Worked Problems in Binder Design: A Glycoprotease-Family Protein from Lentisphaera

The target is a member of the glycoprotease protein family from Lentisphaera, and the sequence below may be only one of its domains. The site to be covered is mostly greasy. Phe67, Val72, Phe76 and Ile80 lie on target helices, with Ile52 and Phe84 close by. Polar and charged groups break up this surface: Ser35, Thr68, Arg71, His78 and Arg118. The chemical problem is to bury the greasy parts while giving the polar parts suitable partners.

Target sequence: MIALLDTSTDTAVFALIKDGETLFHAEKTGRFGASVILPKMIESAREQGLHISEVQSWLVGKGPGSFTGTRVGIAFAHGISTGFGTLMKGCNSGFSFLEYAIKEKPDVQSIAVLHDGRRDEVIANTFELLEGQWTEKEIFICKIAEIAEKSSEYDALVSPMPEEKLAEVNSSIPLICDVKPHIQGLCLDGHAHPKDPSEEALSLQPIYVRPAVFVEPLKTRNPQI

The binder is a 63-residue miniprotein with two helices joined by a loop. Helix 1 runs along Phe67, Thr68, Val72 and Ser35, the loop sits near Ile52 and Phe84, and helix 2 crosses Phe76, Gly79 and Ile80.

Starting binder: MTLEELIEELEILLKEVKNMKENFKKKLPGFEKQRKAIDEKFEEAIERYEEMIEELKKILKKQ

A model of the two together, with the target as the first chain:
Amino acid sequence: MIALLDTSTDTAVFALIKDGETLFHAEKTGRFGASVILPKMIESAREQGLHISEVQSWLVGKGPGSFTGTRVGIAFAHGISTGFGTLMKGCNSGFSFLEYAIKEKPDVQSIAVLHDGRRDEVIANTFELLEGQWTEKEIFICKIAEIAEKSSEYDALVSPMPEEKLAEVNSSIPLICDVKPHIQGLCLDGHAHPKDPSEEALSLQPIYVRPAVFVEPLKTRNPQI
Amino acid sequence: MTLEELIEELEILLKEVKNMKENFKKKLPGFEKQRKAIDEKFEEAIERYEEMIEELKKILKKQ
């Protein structure tokens, strides 16, 4: 049985899957920290006879998304996984949005997922279908006003952001807003499952595109947080 | 993200992990060994974030 978790948006999503079947699904939208919601979701699964002691692996969204939200979800799953002696995989959270574009336009070959980037910006995370596999390509910051210019490079745009925040986007391609993570999409992340704690730690590095700056802007580096 | 903003985000994160540790104490009946190991892992994360916040606050004071 595999556990799926994503807390990178304002909607926390938890699921348990076995043999391609979803056995448990819970989601909660709100500004509450995952710290209250996630223990309740685990208890709700147990009350249905589905215990996390039977989980062999965790797949956890590592962003792009909320700095704090993403890290709380990783810490939660990592604590539990460690306590039961299992390894977990960090997955690009953008994979959880691809299904919306695929359903809207079944021949889609390129998708940009737009995450909230604060103020007038988005974090764009792009994907391409290569030999039947969705593959992450780029991640960059873009002004909302400039999305239409870049959108012609893709077959669809998908965002968890409210429609009103993207209202100025005048896109000639489908723009699907107000969507929650389709958590089963984390299974599309093609990176190998970690085989030891070192590979696990590498997979769990959150995706965050803004540099952590202490004094001066970074001119030539890709800073990691 | 400014240094002040990073400290603020880490303080929120630290509070969330502390709350998560507390809220998880009564979960997993019958799995006391696993709960203890989970609790220790949360405490490890808490200590790491406390150290990061302390170091960043020292850097902020020097500016």

Structures and outcomes here are all computed, not measured: they are what a structure prediction model expects, and real binding may differ. Each design makes one mutation in the incumbent, the best design so far, and replaces it only if it is predicted to be better.

Problem: Phe31, in the binder's loop, packs against His51, Ser53 and Phe84 of the target. The mutation is Phe31Met. Can a flexible, greasy chain do the work of an aromatic ring?

Solution: Predicted affinity is lower, and the incumbent stays. Met31 still reaches Phe84 and picks up Ile52, but it loses His51 and Ser53. A likely reason is that a slender chain covers less of this surface than a flat ring.

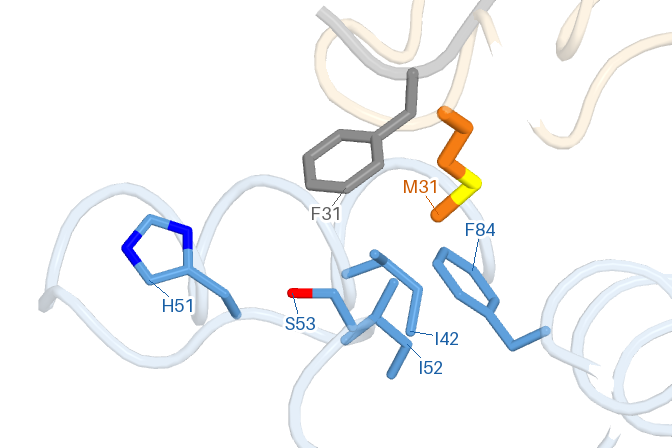
Close-up of Phe31Met, with the old side chain in gray, the new one in orange and target residues including His51, Ile52, Ser53 and Phe84 in blue. Here and below, any dashes link polar atoms that lie close in one sampled model; the description keeps to bonds found in a majority of the models.

Problem: The same Phe31 is now replaced by a branched, more compact residue, Phe31Ile. Is greasiness alone enough here?

Solution: This mutation is expected to hurt badly, so the incumbent is kept. Ile31 makes only slight contact with Ile52 and Phe84, the binder's pose shifts, and Leu28 next to it in the loop loses Ile52 and Phe84. The smaller side chain probably leaves the surface poorly filled.

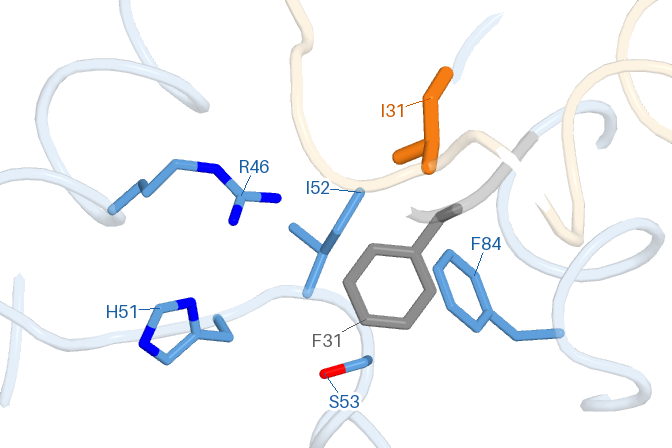
Close-up of Phe31Ile, with target residues His51, Ile52, Ser53 and Phe84.

Problem: Met1, at the start of the binder, packs on the target's Tyr208. The mutation is Met1Phe. What does an aromatic ring do at this end?

Solution: The design comes out behind in the prediction, and the incumbent is unchanged. Phe1 leaves Tyr208 and packs on Phe67 and Arg118 instead. That is no fewer contacts than before, so the contacts do not explain the loss.

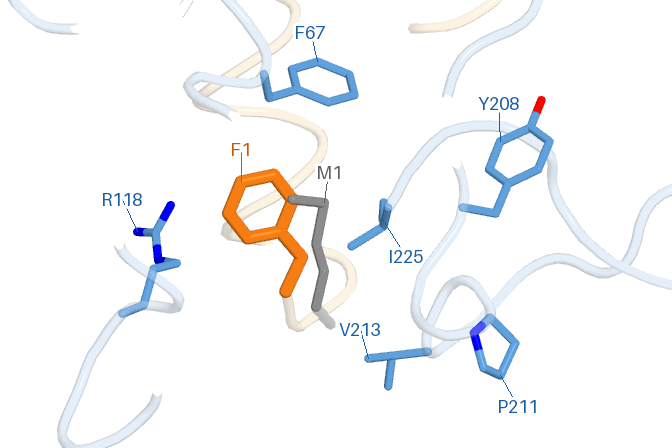
Close-up of Met1Phe, with target residues including Phe67, Arg118 and Tyr208.

Problem: Glu16, on helix 1, hydrogen-bonds to both the backbone and the side chain of the target's Ser35, and packs on Val72. The mutation Glu16Asp keeps the negative charge but shortens the side chain. Does the length matter?

Solution: Computed binding goes down by a wide margin, and the design is set aside. Asp16 still packs on Val72, but both hydrogen bonds to Ser35 are gone. The shorter acid probably cannot reach the serine. Contacts made by Met1 and Leu28 are lost as well.

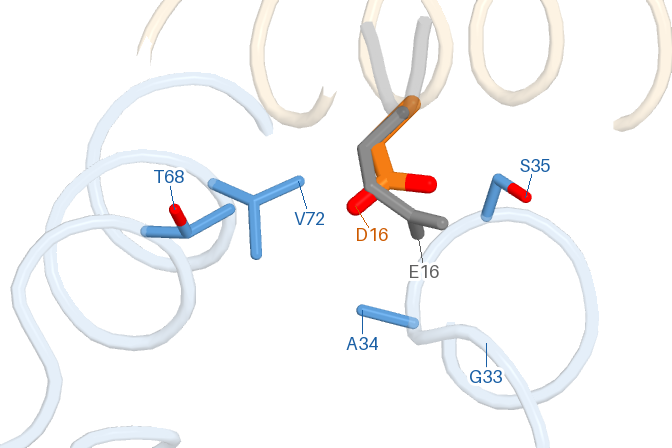
Close-up of Glu16Asp, with target residues including Ser35, Thr68 and Val72.

Problem: Pro29 sits in the binder's loop and has no steady contact with the target. The mutation is Pro29Gly. Can a residue that touches nothing still matter?

Solution: By the model, this design is much less likely to bind, and the incumbent remains. Gly29 makes no steady contact either, yet Met1 loses Tyr208, Phe24 loses Pro39 and Leu28 loses Ile52. Glycine is far more flexible than proline, so the loop may hold its neighbors less firmly.

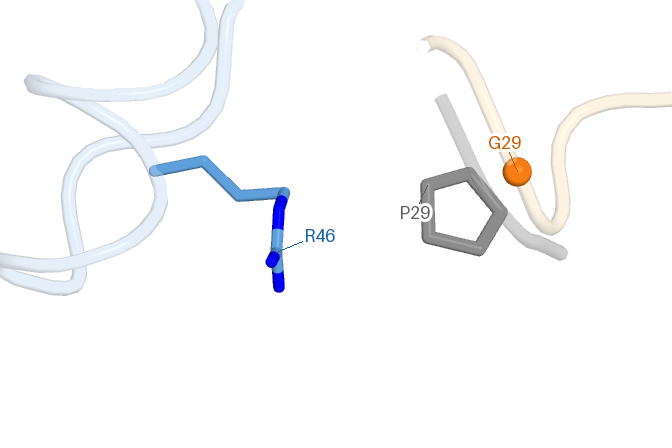
Close-up of Pro29Gly, with target residue Arg46.

Problem: Phe24, near the end of helix 1, packs on the target's Pro39, Phe76 and Ile80. The mutation Phe24Ala removes the ring. How much does the ring contribute?

Solution: A great deal, by this prediction: affinity is modelled as far lower, and the mutation is not kept. Ala24 barely meets Pro39 and no longer reaches Phe76 or Ile80. Leu28 moves to Ile42, giving up Ile52 and Phe84. The likely cause is lost greasy bulk.

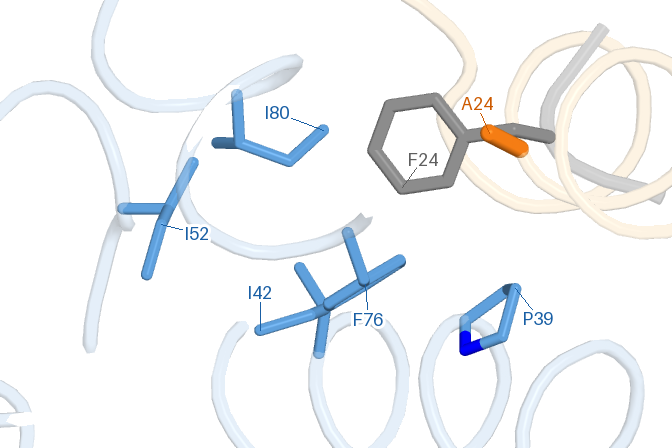
Close-up of Phe24Ala, with target residues including Pro39, Phe76 and Ile80.

Problem: Met1 and its contact with Tyr208 come up again, this time with a small branched residue, Met1Val. How does the binder's first position respond?

Solution: The model sees almost no difference, so the incumbent holds its place. Val1 gives up Tyr208, packs on Arg210 and forms a backbone-to-backbone hydrogen bond with Val213. Phe24 loses Pro39. These gains and losses may roughly cancel.

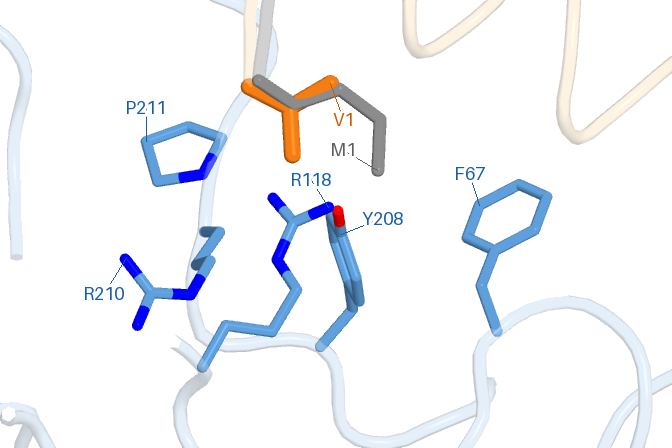
Close-up of Met1Val, with target residues including Tyr208 and Arg210.

Problem: Pro29, the loop residue without a steady target contact, is changed to a long, charged one: Pro29Lys. Does a side chain that could reach outward help?

Solution: It is expected to hurt, though less severely than glycine did, and the incumbent stands. Lys29 finds no steady partner on the target. Ile38 gains Gly83, while Met1 loses Tyr208. As with glycine, the loss of proline's stiffness is a plausible cause.

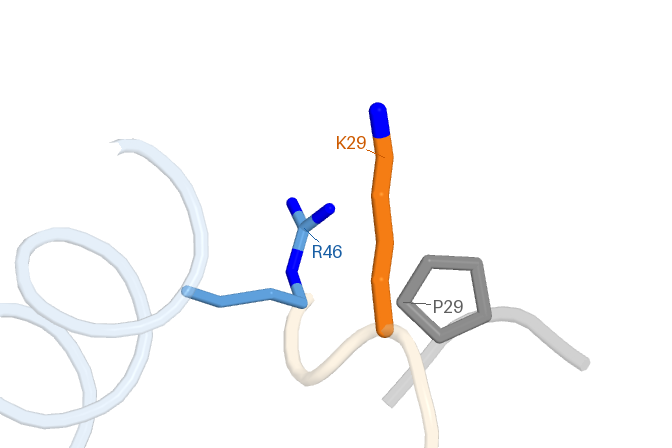
Close-up of Pro29Lys, with target residue Arg46.

Problem: Lys41, on helix 2, packs along His78, Gly79 and Thr82 of the target. The mutation Lys41Gln gives a shorter, uncharged side chain. Is a polar residue of similar shape a fair substitute?

Solution: Not in the prediction, which puts this design far behind; the incumbent carries on. Gln41 keeps Gly79 and Thr82 but loses His78, and Met1 loses Tyr208. The shorter chain may cover less of the surface, though these changes look small for so large a drop.

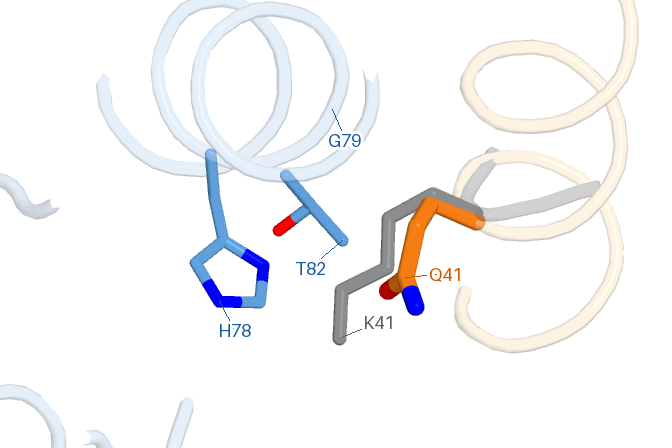
Close-up of Lys41Gln, with target residues His78, Gly79 and Thr82.

Problem: Leu13, on helix 1, packs on Thr68, Arg71 and Val72 of the target. The mutation Leu13Ile keeps the same atoms but moves the branch closer to the backbone. Can so small a change matter?

Solution: Yes: the design comes out ahead in the prediction and becomes the new incumbent. Ile13 keeps all three contacts and adds Phe67, while Met1 loses Tyr208. The extra greasy contact with Phe67 is a reasonable explanation.

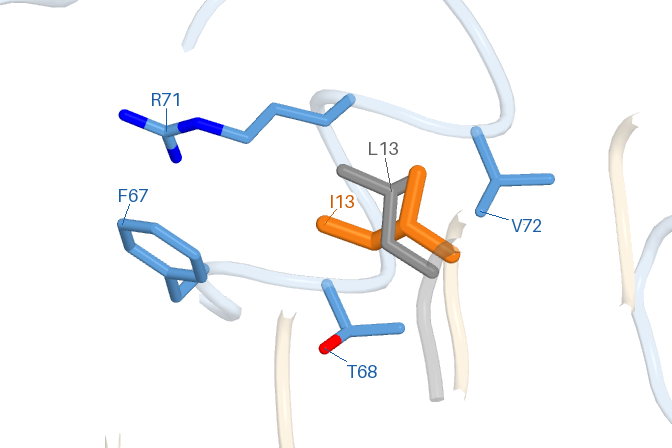
Close-up of Leu13Ile, with target residues Phe67, Thr68, Arg71 and Val72.

Problem: In the new incumbent, Phe24 packs on Phe76 and Ile80. The mutation Phe24Arg puts a long, positively charged chain there. Can length make up for the change in character?

Solution: Predicted affinity falls steeply, and the incumbent is retained. The model cannot settle on a reliable placement for this binder, so no new contacts can be read. A charged group is probably a poor match for the greasy surface of Phe76 and Ile80.

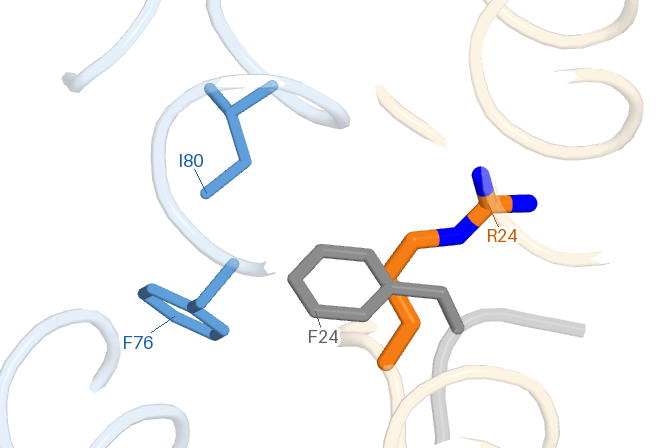
Close-up of Phe24Arg, with target residues Phe76 and Ile80.

Problem: Glu55, late in helix 2, has no steady contact with the target. The mutation Glu55Lys reverses its charge. Does the sign of the charge matter here?

Solution: Hardly, by the model: the two designs are level, and the incumbent is left as it was. Lys55 makes no steady contact either. With no firm partner before or after, there is probably little to gain or lose.

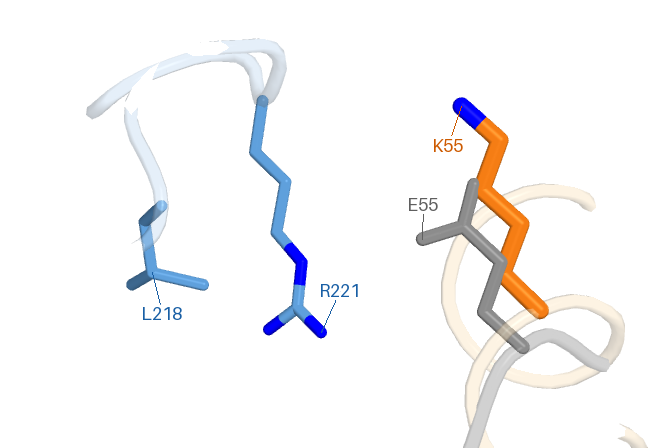
Close-up of Glu55Lys, with target residues Leu218 and Arg221.

Problem: Tyr49, on helix 2, only grazes the target's Arg71. The mutation Tyr49Asp offers that arginine a negative charge. Is this a good trade?

Solution: The mutation is expected to hurt severely, and it is dropped. Asp49 does form a salt bridge with Arg71, as simple charge pairing would suggest. The contacts therefore do not explain the result; they show only that one added salt bridge is no guarantee of a better prediction.

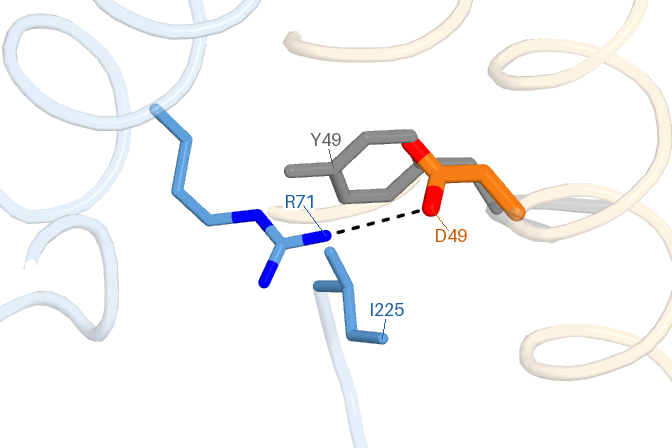
Close-up of Tyr49Asp, with target residues Arg71 and Ile225.

Problem: Ala45, on helix 2, has no steady contact with the target. The mutation Ala45Tyr adds a large ring with a polar hydroxyl. What can it find?

Solution: This mutation is expected to help, and the design takes over as the incumbent. Tyr45 packs on Ala75 and His78 and hydrogen-bonds to His78. It probably helps by filling space that alanine leaves open, with a polar group to suit the histidine.

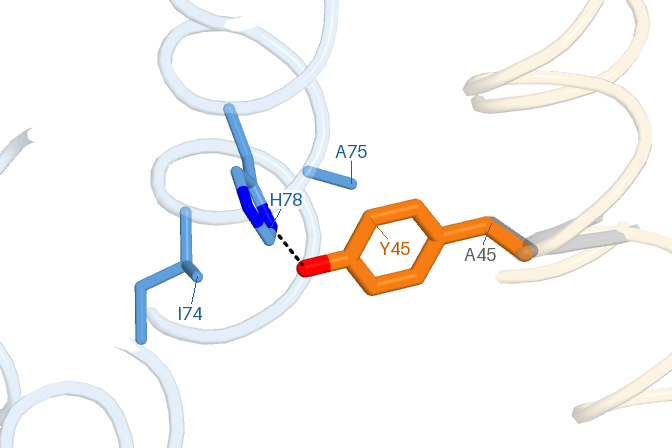
Close-up of Ala45Tyr, with target residues Ile74, Ala75 and His78.

Problem: In this incumbent, Glu16 packs on Gly33, Ser35 and Val72, and hydrogen-bonds to the backbone of Ala34 and Ser35 and to the side chain of Ser35. The mutation is Glu16Tyr. Can a big ring replace the acid?

Solution: The design is less likely to bind, by the model, and the incumbent stays. Tyr16 packs on Gly33, Ala34, Ser35 and Val72, but the acid's hydrogen bonds disappear, which is the likely cost. Elsewhere, Glu9 loses its backbone hydrogen bond to Thr68, and Leu28 loses Ile52 and Phe84.

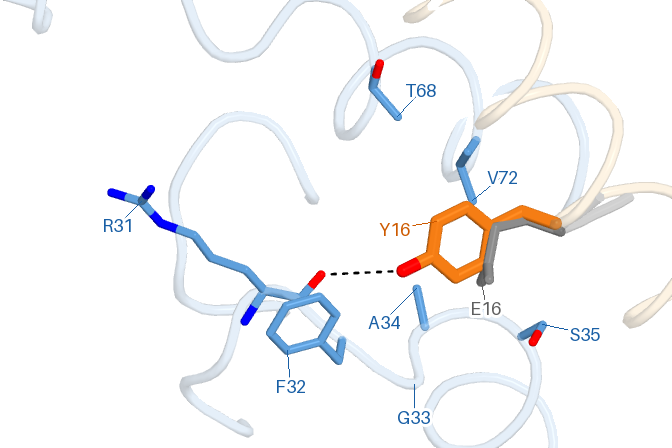
Close-up of Glu16Tyr, with target residues including Gly33, Ala34, Ser35 and Val72.

Problem: Phe42, on helix 2, packs on Phe76 and Gly79 of the target. The mutation Phe42Trp enlarges the ring and adds a polar N-H group. Is bigger better?

Solution: Computed binding is essentially unchanged, so the incumbent is not replaced. Trp42 keeps both contacts and adds a hydrogen bond to the backbone of Ala75. Phe24 gains Pro39, but Met20 loses Val72. The gains may simply be offset.

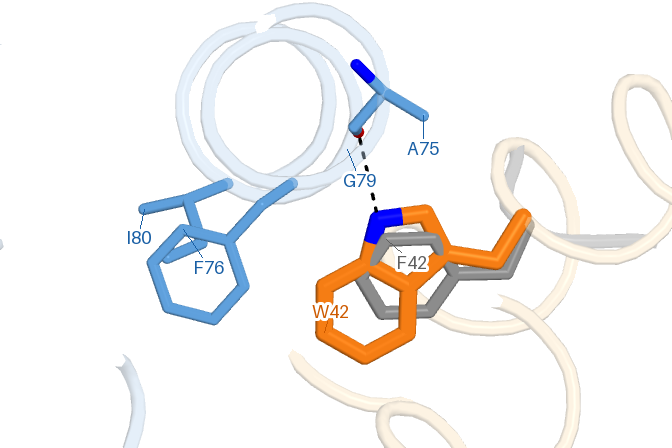
Close-up of Phe42Trp, with target residues Ala75, Phe76, Gly79 and Ile80.

The overall best design is therefore the starting binder with Leu13Ile and Ala45Tyr. It is predicted to bind far better than the start, and each mutation came out ahead when it was added.

Final binder: MTLEELIEELEIILKEVKNMKENFKKKLPGFEKQRKAIDEKFEEYIERYEEMIEELKKILKKQ

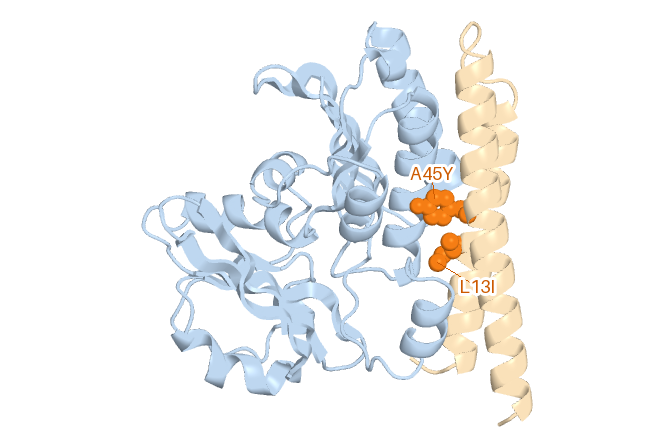
The whole final complex, with the target in pale blue, the binder in pale orange and the side chains that differ from the start as orange spheres.

What does this target want from a binder? The predictions favor broad, greasy side chains over its greasy surface. Phe is preferred at position 31, over Met and Ile, and at position 24, over Ala and Arg. Position 42 accepts Phe or Trp about equally. At position 13, Ile is favored over Leu, probably through Phe67. Leu6 and Leu10 also pack on Phe67, but no mutation tests them.

Polar groups are favored where they have a definite partner. Glu16 suits Ser35 and its surroundings, and neither the shorter Asp nor the bulky Tyr replaces it. Tyr45 suits Ala75 and His78, and Lys41 is favored over Gln beside His78. Tyr49 is preferred to Asp for reasons the contacts do not show. Position 55 tolerates either charge, and position 1 accepts Met or Val but does less well with Phe.

The predictions advise against shrinking Phe24 or Phe31, placing a charge at position 24, and replacing Pro29, which seems to matter without touching the target. They also caution against judging a mutation by its new contacts alone.